An arginine stood out on one helix of the target, a glutaredoxin family protein, its long, charged side chain set among smaller and mostly nonpolar neighbours. The binder was a nanobody, and both chains are numbered sequentially.

Target: MVNAMASLTLYGRAWCHLCDDMRTALAPLLAEYGAQLEVIDIDADPSLEARYNDWVPVLVHEGVELCHYHLDEARVRAALAGHHATPPR

Starting nanobody: QVQLQESGGGLVQAGGSLRLSCAASAAGFRIYLMGWYRQAPGKERAAAAAADSDGNIRAADSVKGRFTISRDNAKNTVYLQMNSLKPEDTAVYYCAAIVDYRILALYWGQGTQVTVSS

The predicted pose of the binder on its target:
């Protein structure tokens, strides 16, 4: 059953052009697949900052990095395959 | 709370035009994408056209050249100008938006009926 809403995680920071660009590029894909994006500010957690500082923005799905710096649309579409947007009744 | 309010639907003769509007009430939250989906009787909902906050436009092949989407970021409003309408364009048209409200997710309007008579 592939009805569950897919969720992606973006590790980023405030005042980050690449992070904003990735969110903007993701929006059509989120709409197409009915997915949601959790945005995590790495500066709020020293362990996340240590892990991701040189790589933001990092896009992750189910613990696996799909891309960093720039959106890889093919990787995202592959990860979201089988999901679709469902309008309210 | 995020609310989308559509207007402009109705009955029109084939070859005619309609303009749909959708205003988003999302005080203080960024809207990354606004657009239109449509669902014809007996068919799955399909994307028609969308505009992001940078002005980039996407449109389905079935409506390219006939439908024009525009967005007024200051008013959080998107418009769909529909020209050369065909009976196949008959559908409920839903405004939809990707809004950053707790999470970045898709929000929907209630839909507006467009009926194109032959």
């Amino acid at each position: 059953m592939v009805n569950a809403m897919a969720s992606l995680t973006l590790y980023g920071r405030a005042w980050c052009h690449l992070c904003d660009d990735m969110r903007t590029a993701l929006a059509p894909l989120l709409a197409e697949y009915g997915a949601q994006l959790e945005v995590i500010d790495i500066d709020a957690d020293p362990s996340l900052e240590a892990r991701y500082n040189d790589w933001v923005p990092v896009l992750v799905h189910e613990g696996v990095e799909l891309c960093h710096y720039h959106l890889d649309e093919a990787r995202v579409r592959a990860a979201l395959a089988g999901h679709h947007a469902t309008p309210p009744r | 709370q995020v609310q989308l309010q559509e207007s402009g639907g109705g009955l029109v003769q084939a070859g005619g035009s309609l303009r749909l509007s959708c205003a988003a009430s999302a005080a203080g939250f960024r809207i990354y994408l606004m657009g239109w989906y449509r669902q014809a009787p007996g068919k799955e909902r399909a994307a028609a056209a969308a505009a992001d906050s940078d002005g980039n436009i996407r449109a389905a092949d079935s409506v390219k050249g006939r439908f024009t989407i525009s967005r007024d970021n200051a008013k959080n409003t998107v418009y769909l100008q529909m020209n050369s309408l065909k009976p196949e364009d008959t559908a409920v048209y839903y405004c939809a938006a990707i809004v950053d409200y707790r999470i970045l997710a898709l929000y929907w309007g209630q839909g507006t009926q467009v009926t194109v008579s032959s």

The structures were computed, and every verdict on binding was a prediction from a modelled interface, not a measurement. Each mutant was built on and compared with the best design so far, called the template. Substituted residues always belong to the binder.

## Mutant 1: I103->T

I103, in the CDR3 loop, had no assignable partners because the starting design could not be placed reliably on the target. I103->T was a predicted loss for binding and was dropped. The mutant could not be placed reliably either, so no contact explained the loss.

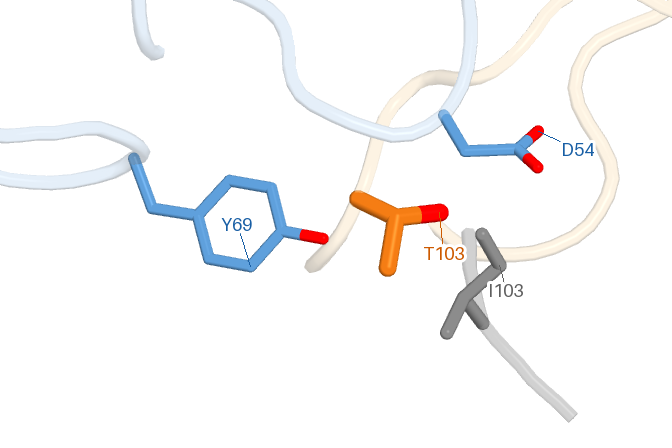
I103->T near target D54 and Y69, with the old binder laid onto the new pose (old side chain gray, new orange, target residues blue). Each close-up shows one of several predicted models, with close polar atoms joined by dashes; the text goes by what most predictions agree on, which may be fewer bonds.

## Mutant 2: Y32->Q

Y32, in CDR1, likewise had no dependable contacts. The Y32->Q change seemed to hurt predicted binding. Trading the ring for a polar amide left the pose uncertain and the cause unclear, and the template stayed.

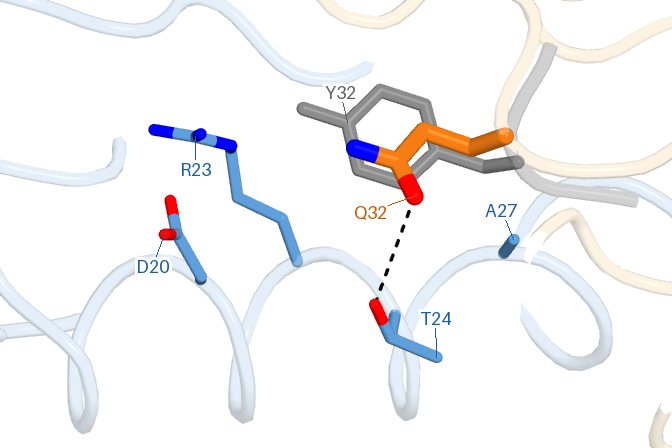
Y32->Q beside target D20, R23, T24 and A27.

## Mutant 3: L104->M

CDR3's L104 also lacked known partners. Bearing the L104->M substitution, the binder was predicted to bind far more strongly, and it became the template.

A credible pose emerged. M104 nestled against the target's helical R23, A27 and L30 and its strand residue L37, with which it also formed a backbone-to-backbone hydrogen bond. Methionine is unbranched and flexible, which probably let it fit between helix and strand while its backbone lined up with the strand.

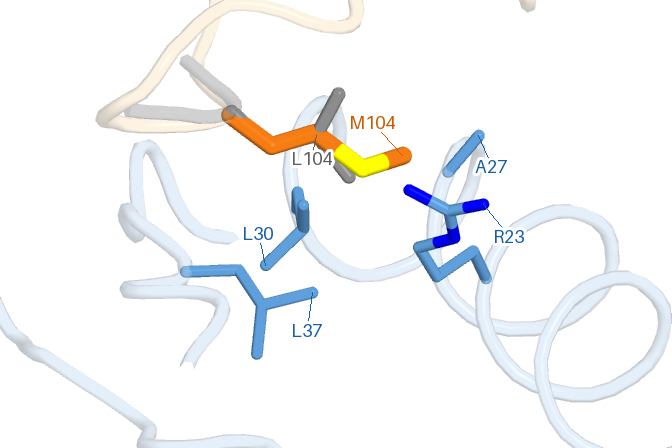
L104->M among target R23, A27, L30 and L37.

## Mutant 4: R102->E and A105->R

In CDR3, R102 grazed target L37, E38 and V39, while A105 rested on Q36. Together, R102->E and A105->R were favorable for predicted binding, and both were kept.

E102 had no stable partner, whereas R105 lay against Q36 and reached target M5. Arginine's long stem may have added buried surface, though the two substitutions could not be credited separately.

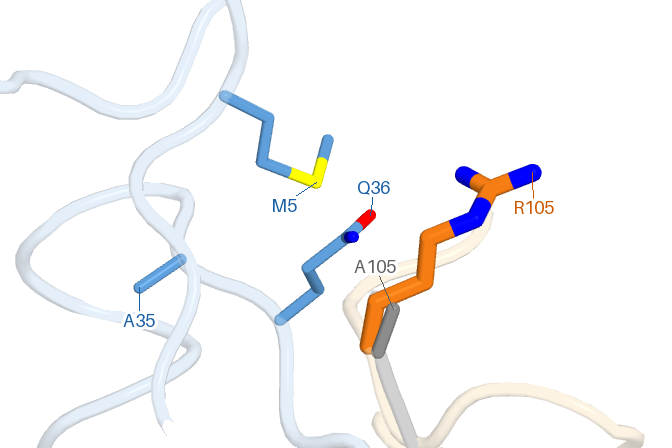
A105->R beside target M5, A35 and Q36.

## Mutant 5: Y32->W

Y32 now hydrogen-bonded to target R23 and leaned on R23, T24 and A27. As a result of Y32->W, predicted affinity increased, giving a new template.

W32 covered target D20, R23 and T24, and the binder's R30 exchanged a hydrogen bond to T24 for a salt bridge with D20. The benefit may have come from that charge pair as much as from the larger ring.

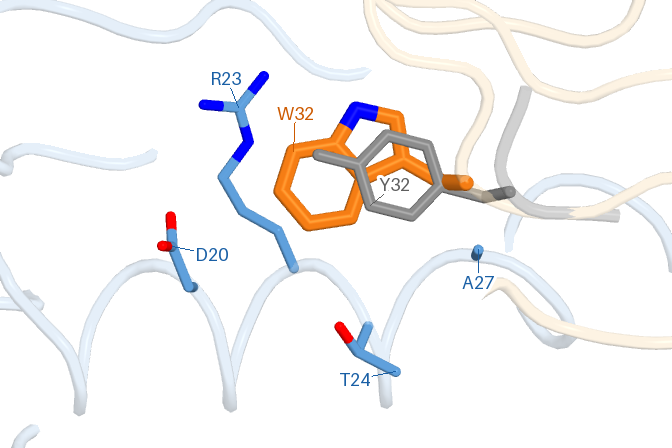
Y32->W beside target D20, R23, T24 and A27.

## Mutant 6: W32->L and D100->N

W32 lay over target D20, R23 and T24, and CDR3's D100 formed a salt bridge with R23. With W32->L and D100->N, engagement was expected to be enhanced, and both were carried forward.

L32 touched only A27. N100 and binder Y101 each made a backbone hydrogen bond to R23, and E102 paired its backbone with target V39. Both salt bridges vanished, as did binder R45's contact with target P87 and I103's with Q36. Better seating of CDR3 apparently outweighed these losses, although neither substitution was tested alone.

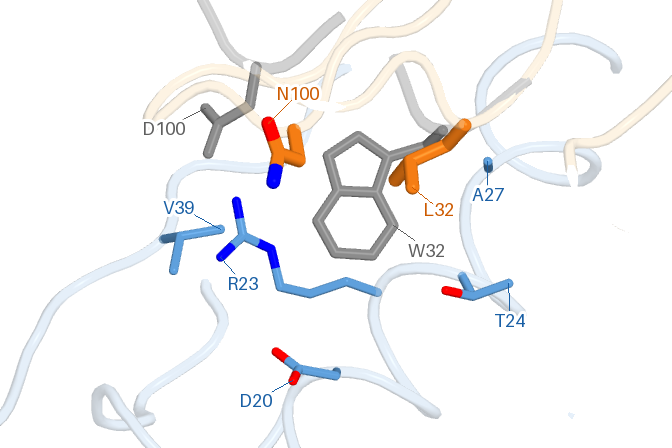
W32->L and D100->N near target D20, R23, T24, A27 and V39.

## Mutant 7: I98->V and N100->S

CDR3's I98 covered target A27, L30 and A31, and N100 had its backbone bond to R23. I98->V with N100->S was a computed loss for binding and was discarded.

V98 reached only A27, and S100 merely brushed R23. New packing by binder L32, I103 and M104 did not compensate. Either the reduced helix coverage or the missing bond could have been responsible.

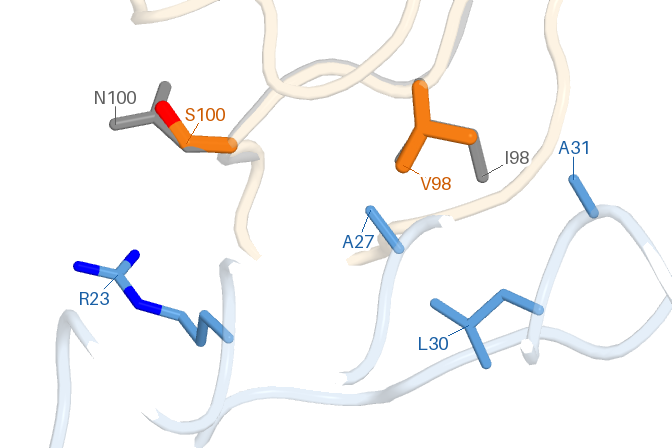
I98->V and N100->S beside target R23, A27, L30 and A31.

## Mutant 8: R105->Y and L106->I

R105 spanned target M5 and Q36, and the adjacent L106 sat on A31. The R105->Y and L106->I changes seemed to hurt modelled binding, so the template stood.

Y105 retained only Q36, and I106 still met A31. Binder L32 gained contact with R23, but N100 lost its bond there, suggesting that the disturbance spread along CDR3.

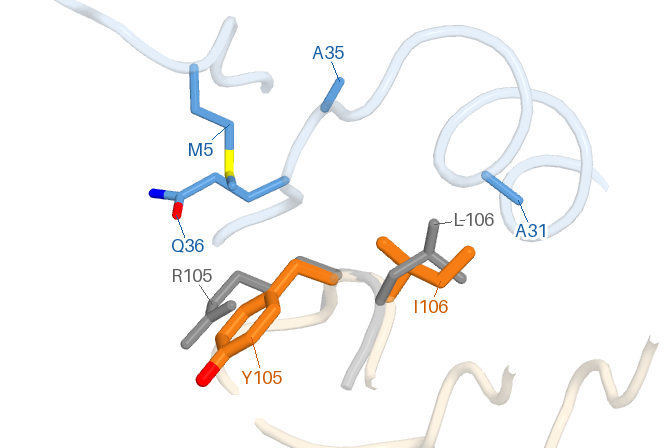
R105->Y and L106->I near target M5, A31, A35 and Q36.

## Mutant 9: E102->P

E102 engaged target V39 through a backbone hydrogen bond. Bearing E102->P, the binder had essentially unchanged predicted strength, and the template was retained.

P102 preserved the bond. Proline has no amide hydrogen to donate, so this position presumably contributed its carbonyl oxygen and did not need the glutamate's charge.

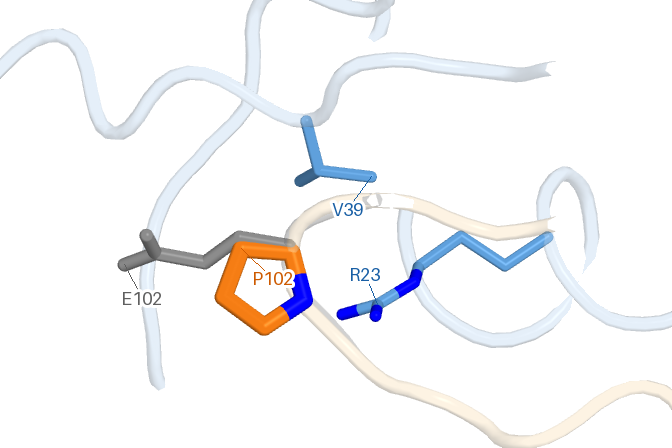
E102->P near target R23 and V39.

## Mutant 10: I103->G and L106->F

I103 rested against target E38, and L106 against A31. I103->G with L106->F was strongly unfavorable for predicted binding and was rejected.

The model no longer found a reliable pose. Glycine may have loosened the loop, or phenylalanine may have crowded the helix, but no contacts remained to tell these apart.

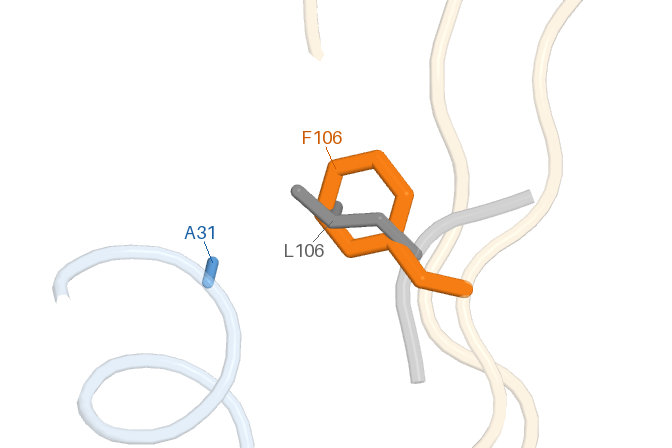
L106->F beside target A31, with the mutant laid onto the template's pose.

## Mutant 11: R30->N and L32->F

In CDR1, R30 skimmed target T24, and L32 touched A27. With R30->N and L32->F, predicted affinity decreased sharply, and neither was kept.

N30 found no lasting partner. F32 spread over R23, T24 and A27, yet binder N100 and Y101 both lost their bonds to R23. The ring may have displaced this arrangement, although aromatics had been tolerated here earlier and R30->N could share the blame.

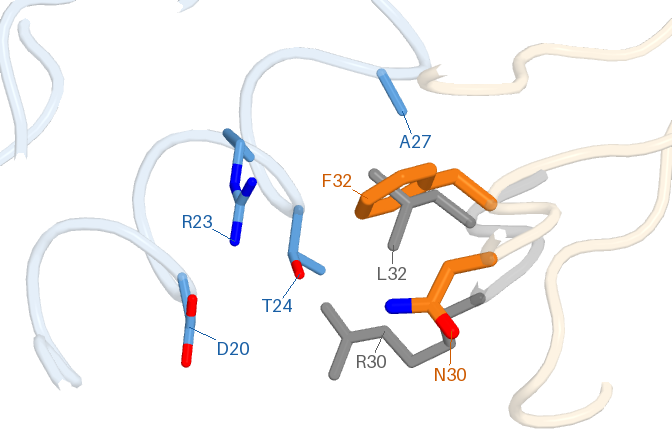
R30->N and L32->F near target D20, R23, T24 and A27.

## Mutant 12: L33->V and R105->Q

CDR1's L33 contacted target A27, while R105 contacted M5 and Q36. With L33->V and R105->Q, engagement was expected to be preserved, leaving the template in place.

V33 touched A27 and P28. Q105 kept Q36, which binder I103 now also touched, but missed M5. The M5 contact thus seemed dispensable, or at least replaceable.

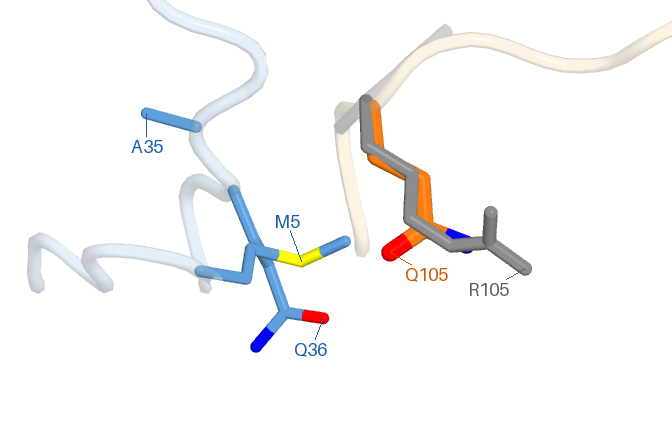
R105->Q beside target M5, A35 and Q36.

## Mutant 13: E102->V and L106->I

E102 was backbone-bonded to target V39, and L106 lay on A31. E102->V with L106->I was a large predicted loss for binding and was set aside.

Both contacts survived, but binder N100 lost its bond to R23 and R105 left M5. Valine and isoleucine branch close to the backbone and may have strained the loop. Mutant 8 shared L106->I and the same losses, which cast suspicion on that substitution without isolating it.

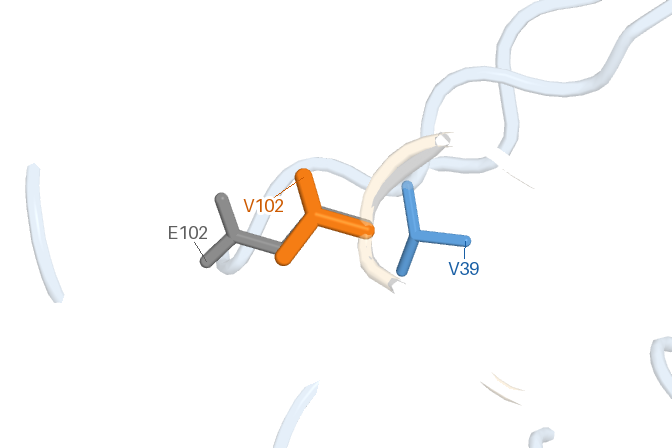
E102->V beside target V39.

## Mutant 14: R105->K and L106->N

R105 lay along target M5 and Q36, and L106 covered A31. The R105->K and L106->N changes seemed to hurt predicted binding badly and were dropped.

The binder adopted a different pose. K105 touched target N53 and formed a salt bridge with D54, while N106 touched R13 and hydrogen-bonded to D43 and N53. A polar amide probably suited the nonpolar A31 patch poorly, and the new polar contacts did not make up for leaving it.

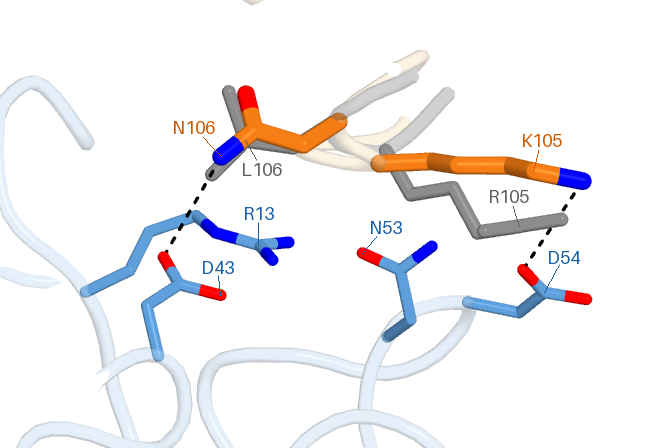
R105->K and L106->N near target R13, D43, N53 and D54, with the old binder laid onto the new pose.

## Mutant 15: I98->V

I98 bridged target A27, L30 and A31. Bearing I98->V alone, the binder was predicted to bind about as strongly, and the template remained.

V98 again reached only A27. Since that cost little, N100->S was the likelier cause of mutant 7's decline.

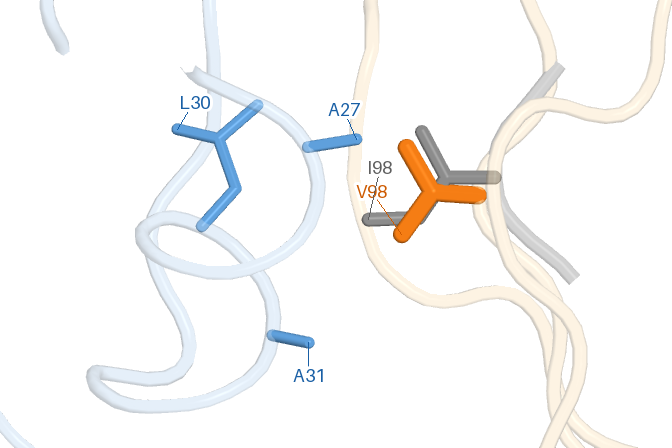
I98->V beside target A27, L30 and A31.

## Mutant 16: I103->T and R105->N

I103 leaned on target E38, and R105 on M5 and Q36. I103->T with R105->N was highly unfavorable for computed binding and was not kept.

T103 only grazed L37 and E38, and N105 had no consistent contact. Binder R45 regained P87, but N100's bond to R23 disappeared. These smaller, polar side chains probably supported the loop poorly along the strand.

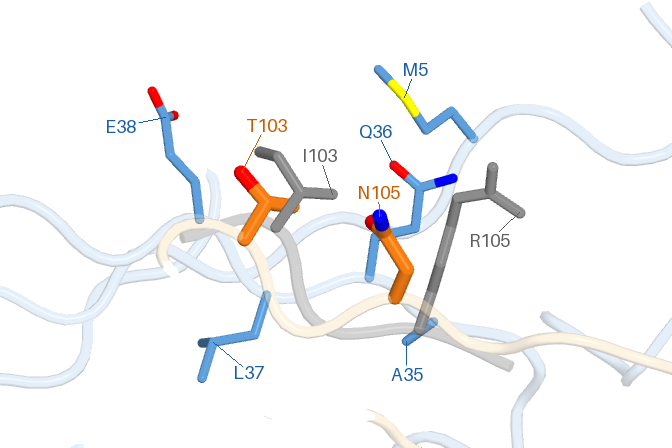
I103->T and R105->N near target M5, A35, Q36, L37 and E38.

## Mutant 17: M104->L

M104 was lodged against target R23, L30 and L37 and backbone-bonded to L37. As a result of M104->L, predicted affinity fell steeply, so methionine stayed.

L104 kept all those contacts, yet binder N100 and Y101 lost their bonds to R23, and R105 lost M5. Leucine's branched shape likely shifted the surrounding loop. Like mutant 3, this single substitution showed that similarly hydrophobic residues need not be interchangeable.

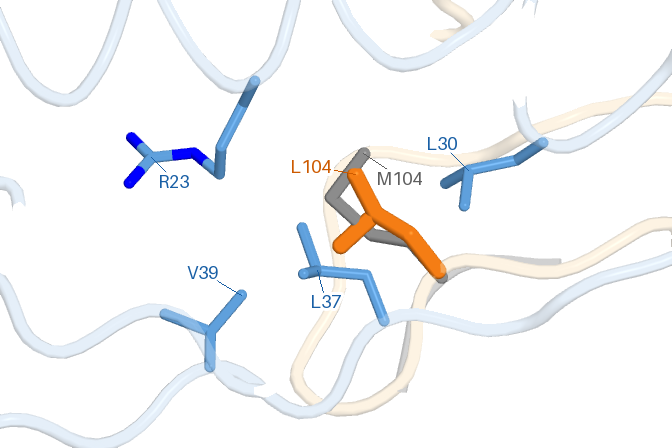
M104->L among target R23, L30, L37 and V39.

## Mutant 18: I98->V and I103->V

I98 covered target A27, L30 and A31, and I103 met E38. With I98->V and I103->V, engagement was expected to be roughly preserved, and the template held.

V98 kept A27, V103 lightly touched Q36 and L37, and binder L32 gained R23. Modest trimming seemed tolerable, perhaps because both side chains stayed nonpolar and no hydrogen bond was lost.

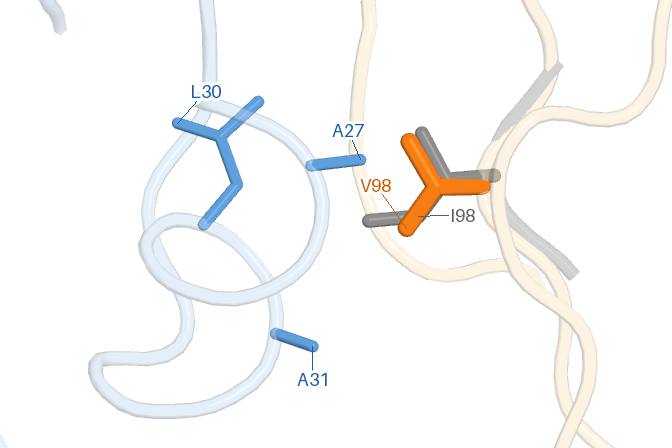
I98->V beside target A27, L30 and A31.

## Mutant 19: N56->D

N56, in CDR2, had no persistent target contact. N56->D was predicted to be binding-neutral and was not adopted. D56 also stayed clear, so its charge presumably had little to act on.

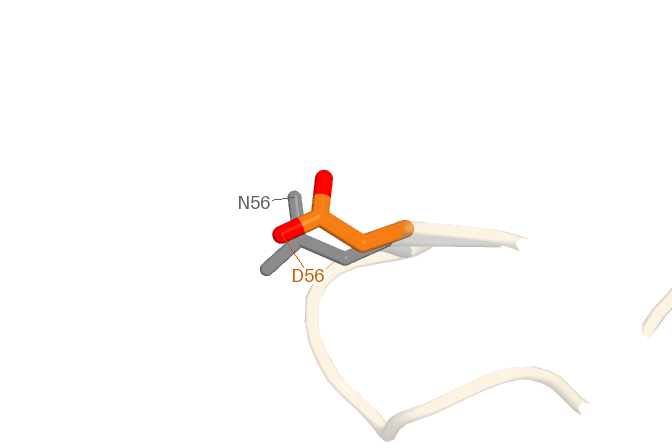
N56->D, with no target residue close enough to draw.

## What the target favored

The best design was mutant 6, which carried Y32->L, D100->N, R102->E, L104->M and A105->R. It had a confident modelled interface and far stronger predicted binding than the start.

Final nanobody: QVQLQESGGGLVQAGGSLRLSCAASAAGFRILLMGWYRQAPGKERAAAAAADSDGNIRAADSVKGRFTISRDNAKNTVYLQMNSLKPEDTAVYYCAAIVNYEIMRLYWGQGTQVTVSS

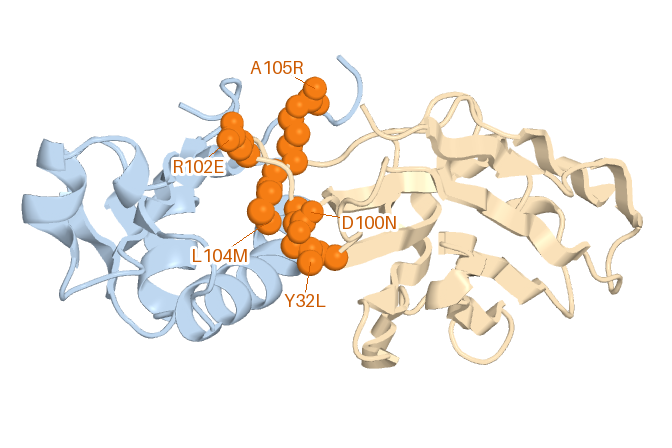
The final complex, with the target pale blue, the binder pale orange and side chains differing from the start as orange spheres.

The predictions favored a CDR3 lying along the target's helix and neighbouring strand. The clearest preference was for methionine at binder 104, against target R23, L30 and L37. Backbone hydrogen bonds tied E102 and M104 to target V39 and L37, and N100 and Y101 to R23. Every mutant that lost N100's bond fared worse.

The target's A27, L30 and A31 patch suited aliphatic side chains at binder 32, 33, 98 and 106, with leucine the safest choice at 106. Position 103 suited isoleucine or valine, 105 accepted arginine or glutamine against target Q36, and 102 accepted glutamate or proline.

The predictions argued against leucine at 104 and, less firmly because the substitutions came in pairs, against serine at 100, glycine or threonine at 103, asparagine at 105, phenylalanine at 32 and replacing L106. Extra packing or a new salt bridge did not pay when it came at the cost of CDR3's seat beside R23.